Engineer: The target is a bacterial cupin type-1 domain-containing protein, with this sequence: MLLGNHADARPFTTLDGSTIRELAGPVSLATANQSLAEATVPAGGATTEHFHRTSEELYYVTRGRGRIRIDGEERPLRVGDCVVIPPGARHKLLNDGDEELAILCCCAPPYSDADTVLIEG

The starting minibinder is: GREEIEAALQRMLSILERLEAAGGDDKEIYREYLQAQADFKQVLQRNGVRLDEEMAEAILAWMREKGYSADEVQAVRGFFQRLMAHQ

Predicted structure:
Amino acid sequence: MLLGNHADARPFTTLDGSTIRELAGPVSLATANQSLAEATVPAGGATTEHFHRTSEELYYVTRGRGRIRIDGEERPLRVGDCVVIPPGARHKLLNDGDEELAILCCCAPPYSDADTVLIEG
Amino acid sequence: GREEIEAALQRMLSILERLEAAGGDDKEIYREYLQAQADFKQVLQRNGVRLDEEMAEAILAWMREKGYSADEVQAVRGFFQRLMAHQ
Repeated sequence: MLLGNHADARPFTTLDGSTIRELAGPVSLATANQSLAEATVPAGGATTEHFHRTSEELYYVTRGRGRIRIDGEERPLRVGDCVVIPPGARHKLLNDGDEELAILCCCAPPYSDADTVLIEG
Repeated sequence: GREEIEAALQRMLSILERLEAAGGDDKEIYREYLQAQADFKQVLQRNGVRLDEEMAEAILAWMREKGYSADEVQAVRGFFQRLMAHQ
């Protein structure tokens, strides 16, 4: 059985500037087809705009509020919202709230920096 | 030992070069690259080696000296971050 816990995931700053805790991926729990991570963005912060070359990504908002921009269209986000980000779609997560924004990120194929292209820089 | 670790690293880097040469969006090559990452982790574990920041930076510096692109170095840096977070 491959089982992990959020408490055991050591955080790091990933390529888009968000703080990441990888919960399951090829390296962490030997997943083959998808990865799951928690991303957090401090109040007033934002990720760097980027796209994934191959992966479809899902966001699920677990805490806070903010905005998501996908290919120039921007929408508010709140707890419980789920977002589909197709491969190649340029996206940016913005925390316009006054507390930390937390999301779960699922990528298929699994996330890596090799699949990620920064747009701004 | 060391020879096995170096061979696993070279295999991973070779696949990364192929991925970038194909434009970076070939899912089959990308899956091969992800498998090579997992294989490298297994080789470290079999040899009782824990990757630390000093070893990671030494490998990344060696990649730069050998002429790997900034994108290739960043791809491996990202992998090392995840590996160190979960070993």

Analyst: All structures and binding effects here are computed predictions, not experimental measurements.

Engineer: Say we put L34M/Q37F/M84Y into the binder. Gain, loss, or no real change in binding?

Analyst: A large predicted loss. In the starting binder, L34 on helix 2 rests against target P110, the backbone of M84 on helix 4 hydrogen-bonds to target R10, and Q37 has no stable partner. The variant has no reliable bound model. Added bulk may disturb the fit, but no single replacement can be blamed.

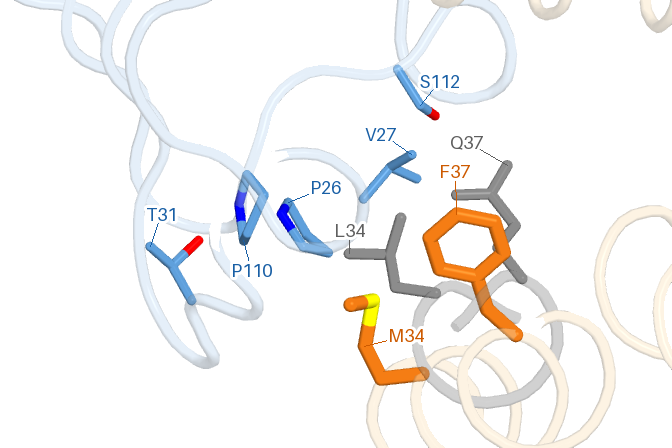
L34M/Q37F overlaid on the earlier pose near target P26, V27 and P110, with old side chains gray, new ones orange and target residues blue. Dashes in these pictures mark polar contacts in a single prediction; some don't hold up in repeat predictions, and the text doesn't count them.

Engineer: Is binding lost with G23Y/Y30W/Q81Y?

Analyst: Yes, predicted binding declines sharply, with no dependable placement. Binder Y30, on helix 2, lies against target P109, S112 and D115 and hydrogen-bonds to S112 and the backbone of P110 and S112. Tryptophan probably cannot reproduce that network. Binder Q81 also has contacts at stake, with target F12 and the T13 backbone, while binder G23 only grazes target R53.

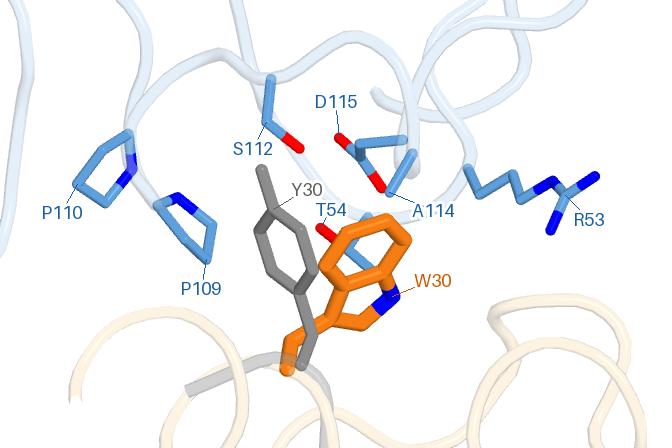
Y30W overlaid on the earlier pose, beside target P109, P110, S112 and D115.

Engineer: Does Q10R/L19F/K41H reduce the binder's affinity for the target?

Analyst: No, predicted affinity increases, and this becomes the best design so far. On binder helix 1, L19 only brushes target A114, whereas F19 sits against both T54 and A114, suggesting that the ring fills spare room. Binder H41 trades lysine's hydrogen bond to the target V27 backbone for packing against that residue. Binder position 10 has no stable contact either way, and binder R82 loses its hydrogen bond to target T14. All three replacements carry forward, sharing the credit.

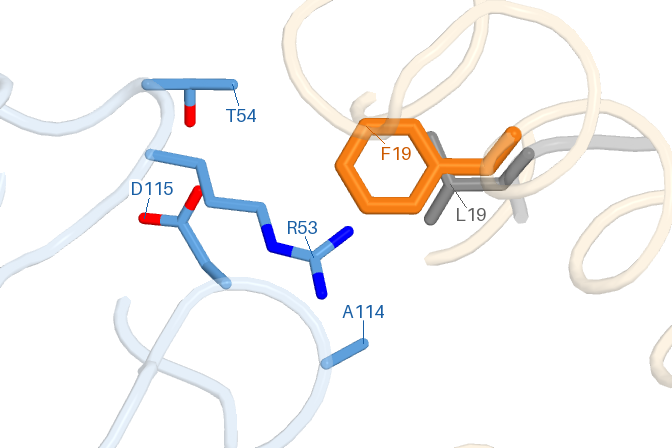
L19F beside target R53, T54, A114 and D115.

Engineer: If the binder also carried R2L/D25K/K27V, would its binding get stronger?

Analyst: No, it is predicted to weaken greatly instead. Beforehand, binder K27 leans on target T54, the binder's loop residue D25 skims target R53 and T54, and binder R2 has no lasting contact. The variant cannot be placed reliably, and these modest contacts do not explain so large a drop.

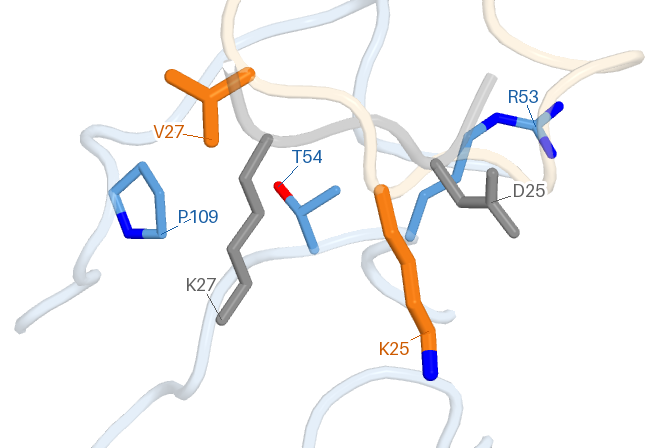
D25K/K27V near target R53, T54 and P109.

Engineer: Say we introduce S14A/D25K/K27V. Gain, loss, or no real change?

Analyst: No real change in predicted binding, so it is not kept. Binder V27 still meets target T54, K25 grazes it, and position 14 remains unengaged. Binder F19 adds contact with target R53 and binder R31 hydrogen-bonds to target N33, while binder Q74 loses its bond to target D113. Evidently D25K/K27V can be tolerated.

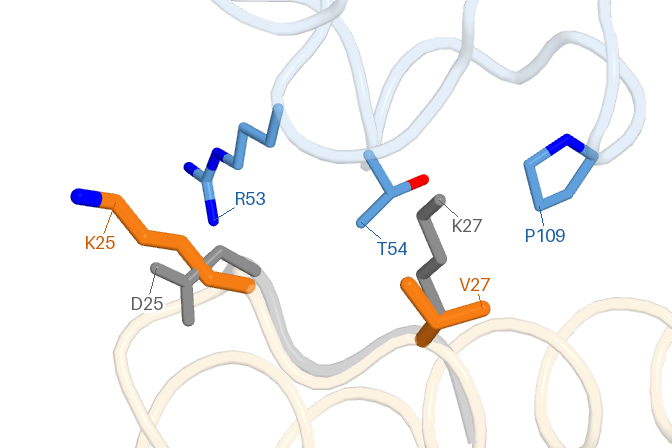
D25K/K27V with target R53, T54 and P109.

Engineer: Is binding lost with F19D/G24I/D26L?

Analyst: Yes, modelled binding falls steeply, and no trustworthy complex emerges. Aspartate puts a short, charged group where binder F19 covers target T54 and A114, probably a poor exchange. The binder's G24 and D26 hardly reach the target, but hydrophobic replacements could also reshape their loop.

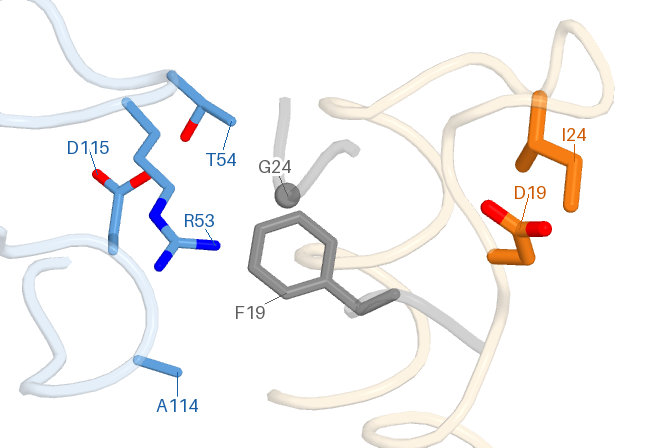
F19D/G24I overlaid on the earlier pose, near target R53, T54 and A114.

Engineer: Does D25K/K27V/Q42R reduce affinity?

Analyst: No, predicted affinity seems steady, and the best design so far stands. Binder V27 preserves the contact with target T54, which apparently needs no positive charge, and position 42 has no stable partner before or after. Again, binder R31 gains a hydrogen bond to target N33 as binder Q74 loses one to target D113.

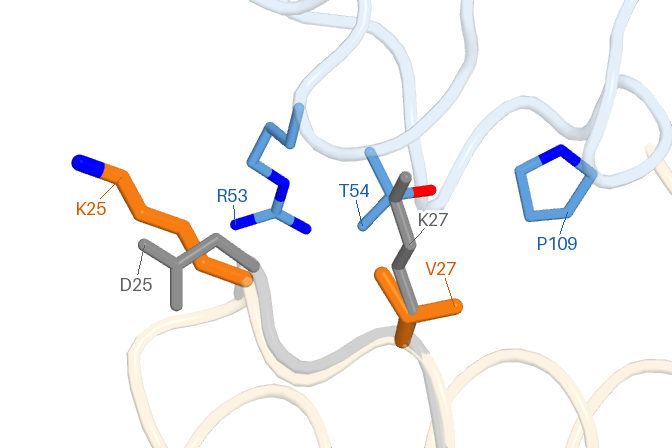
D25K/K27V alongside target R53, T54 and P109.

Engineer: If the binder carried Q37E/D39E/L83V, would binding get stronger?

Analyst: Yes, it is predicted to get stronger, and all three replacements join the best design so far. On binder helix 4, L83 only skims target V27 at this stage, while V83 settles against it. The compact, branched side chain may fit this hydrophobic spot better. Neither helix 2 position contacts the target consistently before or after, though the glutamates could contribute indirectly.

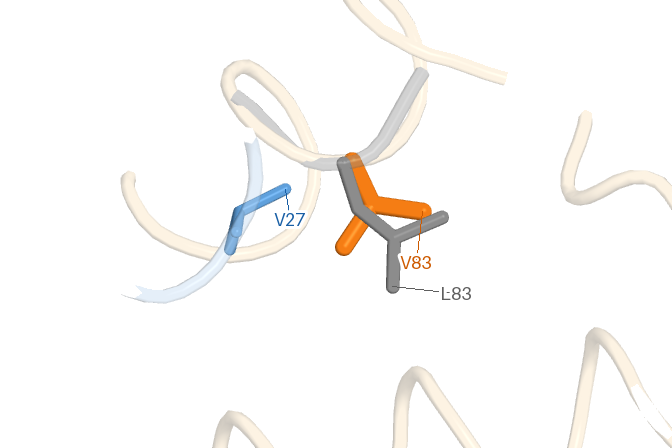
L83V beside target V27.

Engineer: Say we add F19I/Y30K/R31S. Gain, loss, or no real change?

Analyst: A large computed loss, without a credible bound arrangement. The binder gives up two rings: F19 against target T54 and A114, and Y30 with its hydrogen bonds to target P110 and S112. Flexible, charged lysine seems a poor substitute for tyrosine there. Binder R31, only brushing target P109, has less to lose.

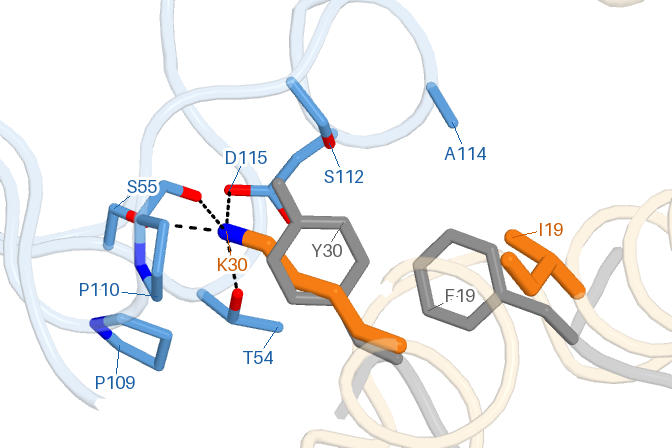
F19I/Y30K near target T54, P110, S112 and A114.

Engineer: Is binding lost with D25R/Y30Q/H86Q?

Analyst: Yes, binding is expected to decline severely, and the variant's placement is uncertain. Glutamine can hydrogen-bond, but lacks the ring that binder Y30 lays against target P109 and S112, or that binder H86 sets against target E22, V27 and S28. Either loss may matter more than changing the binder's peripheral D25.

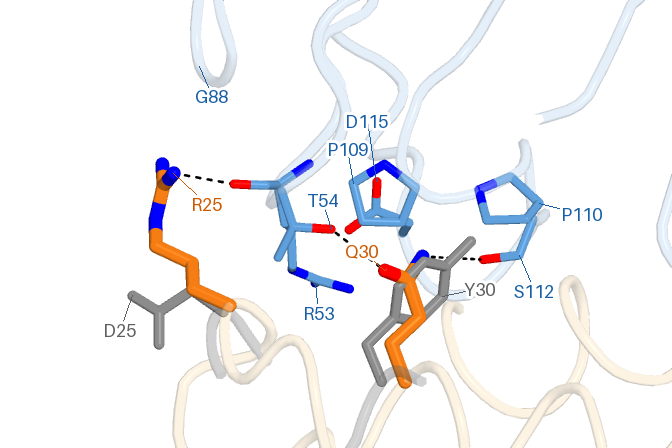
D25R/Y30Q near target R53, T54, P109 and S112.

Engineer: Does R2L/Q42R/K66E reduce affinity?

Analyst: No, computed affinity holds about level, and nothing is adopted. These binder positions, on helices 1, 2 and 3, have no lasting target contact in either form. The binder M84 backbone regains a hydrogen bond to target R10 without evident benefit. Since R2L is tolerated here, the drop with R2L/D25K/K27V remains unexplained.

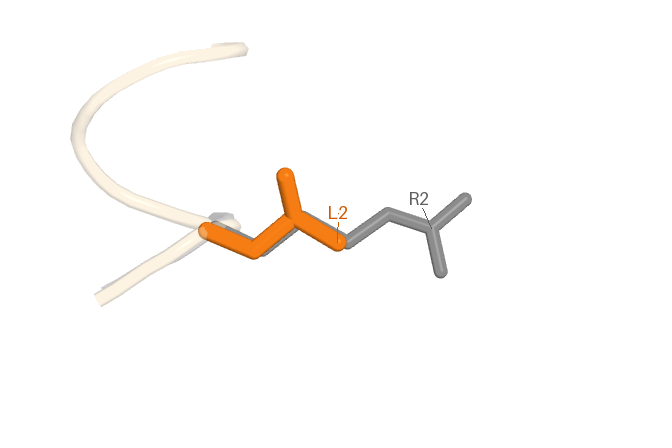
R2L, with no target residue near enough to draw.

Engineer: If the binder carried D25R/Y30L/A75S, would binding get stronger?

Analyst: No, the prediction is that it weakens. Binder L30 still touches target P109 and D115, but loses tyrosine's hydrogen bonds and its packing with target T54 and S112, a plausible cause. Binder Y33 also loses contact with target A114. Binder S75 keeps alanine's contact with that residue, and R25 stays marginal.

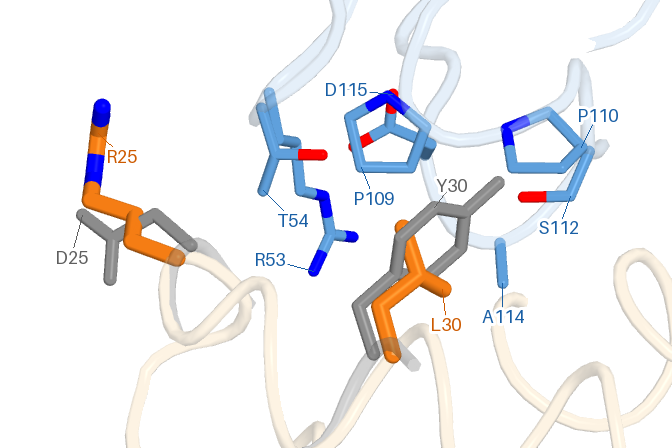
D25R/Y30L near target R53, T54, P109, S112 and D115.

Engineer: Say we make I15T/F19Y/D25K. Gain, loss, or no real change?

Analyst: A heavy loss in predicted binding. Binder F19 lies against target T54 and A114, but Y19 holds no stable contact. Binder K25 lacks even aspartate's faint contacts, and position 15 has no lasting partner either way. The added hydroxyl may be awkward to bury, or threonine may destabilize helix 1.

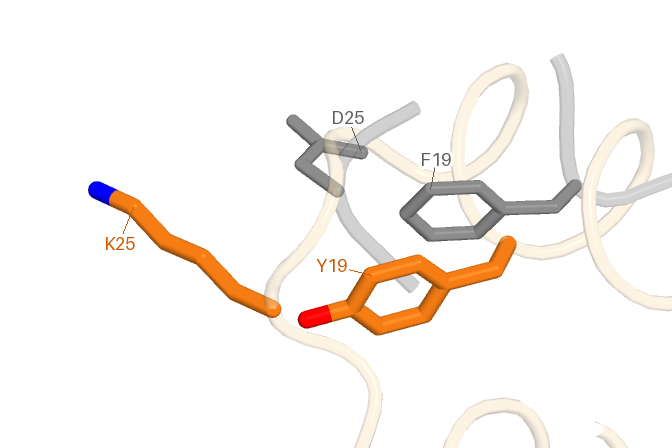
F19Y/D25K, with the old binder laid onto the new pose and no target residue near enough to draw.

Engineer: Is binding lost with D26Y/Y33S/R82K?

Analyst: Yes, predicted binding declines greatly, leaving no reliable complex to inspect. Serine may be too small to replace binder Y33 against target A114, and lysine lacks the flat end group that binder R82 can offer target F12. Binder D26 only skims target T54.

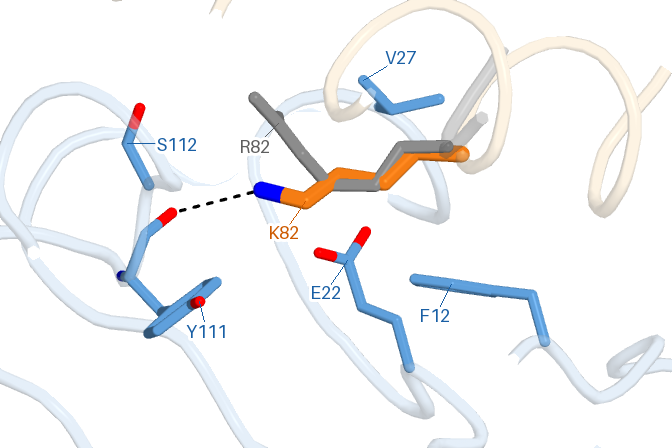
R82K near target F12, E22, V27, Y111 and S112.

Engineer: Does Y30F/D71N/Q87M reduce affinity?

Analyst: Yes, predicted affinity decreases steeply. Binder F30 retains most of the ring's packing, but the hydrogen bonds to target P110 and S112 disappear with the hydroxyl. On helix 4, neutral N71 cannot keep binder D71's salt bridge to target R53. Both polar losses may contribute. Binder M87 newly grazes target R10 and binder H86 gains a hydrogen bond to the target S28 backbone, apparently too little to compensate.

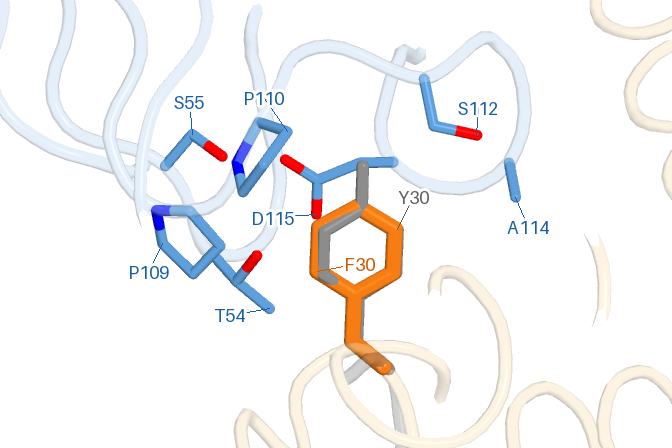
Y30F beside target P109, P110, S112 and D115.

Engineer: If the binder carried R31K/L34A/R82K, would binding get stronger?

Analyst: No, it is expected to weaken greatly. Binder K82 adds a salt bridge to target E22 and a hydrogen bond to the target Y111 backbone, and binder K31 settles against target P109. But binder A34 loses leucine's packing with target P110, binder F19 leaves target A114, and binder Q81 loses its bond to the target T13 backbone. Those losses may outweigh the new contacts.

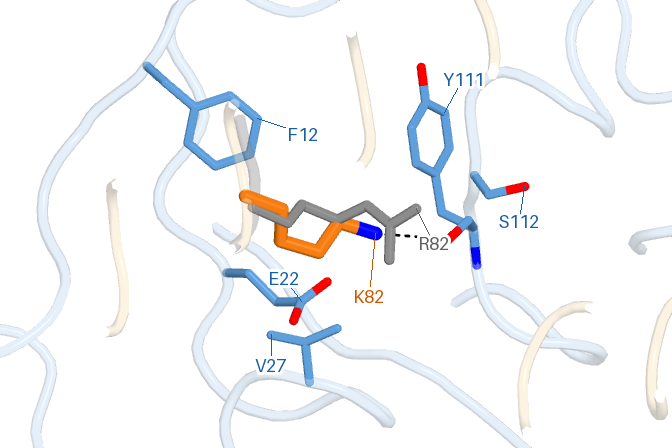
R82K beside target F12, E22, V27 and Y111.

Engineer: Say we introduce Y33N/D71R/A85V. Gain, loss, or no real change?

Analyst: A predicted loss. Binder R71 puts a positive charge beside target R53, where aspartate makes a salt bridge, so repulsion is plausible. Binder N33 scarcely reaches tyrosine's partner, target A114, while binder V85 keeps alanine's contacts with target R10 and F12. Binder H41 also loses contact with target V27.

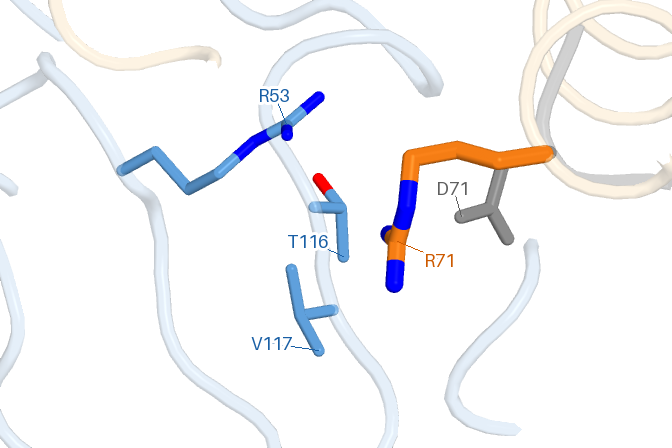
D71R near target R53, T116 and V117.

Engineer: Is binding lost with R50E/F79Y/M84F?

Analyst: Yes, modelled binding declines sharply, though local contacts hardly explain it. Binder position 79 still meets target V27, position 84 still grazes target R10, and position 50 stays unengaged. Binder F19 loses target A114 and binder Q81 loses its bond to target T13, suggesting a shifted fit.

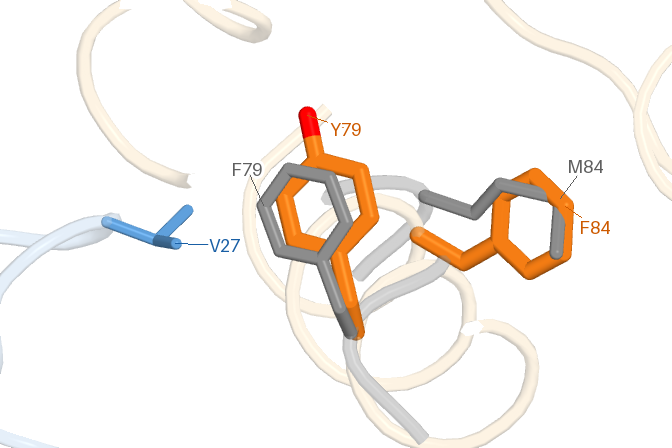
F79Y/M84F near target V27.

Engineer: Which design is best overall?

Analyst: The one carrying Q10R/L19F/Q37E/D39E/K41H/L83V, predicted to bind far better than the start: GREEIEAALRRMLSILERFEAAGGDDKEIYREYLQAEAEFHQVLQRNGVRLDEEMAEAILAWMREKGYSADEVQAVRGFFQRVMAHQ

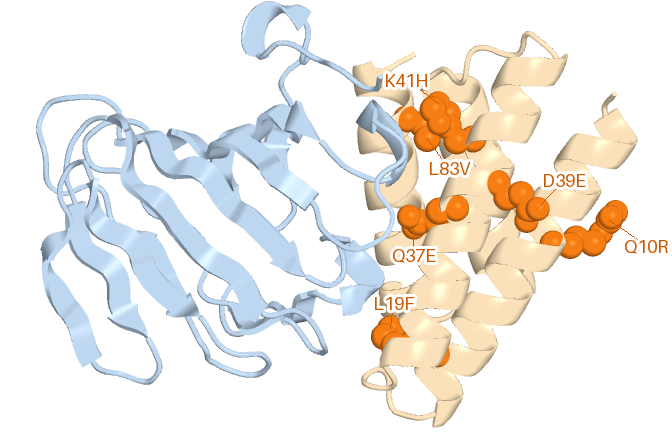
The final complex, with the target pale blue, the binder pale orange and changed side chains as orange spheres.

Engineer: What does this target want from a binder?

Analyst: The predictions favor tyrosine at binder position 30, packing and hydrogen-bonding along the target's P109 to S112 loop, supported by binder F19, Y33 and L34 against target T54, A114 and P110. They favor acidic binder E20 and D71 beside target R53, binder H41, F79, V83 and H86 around target V27, and binder Q81, R82 and A85 over target F12. They disfavor variants that replace binder Y30 or F19, shrink Y33 or L34, or remove D71's negative charge, although each such replacement comes with others.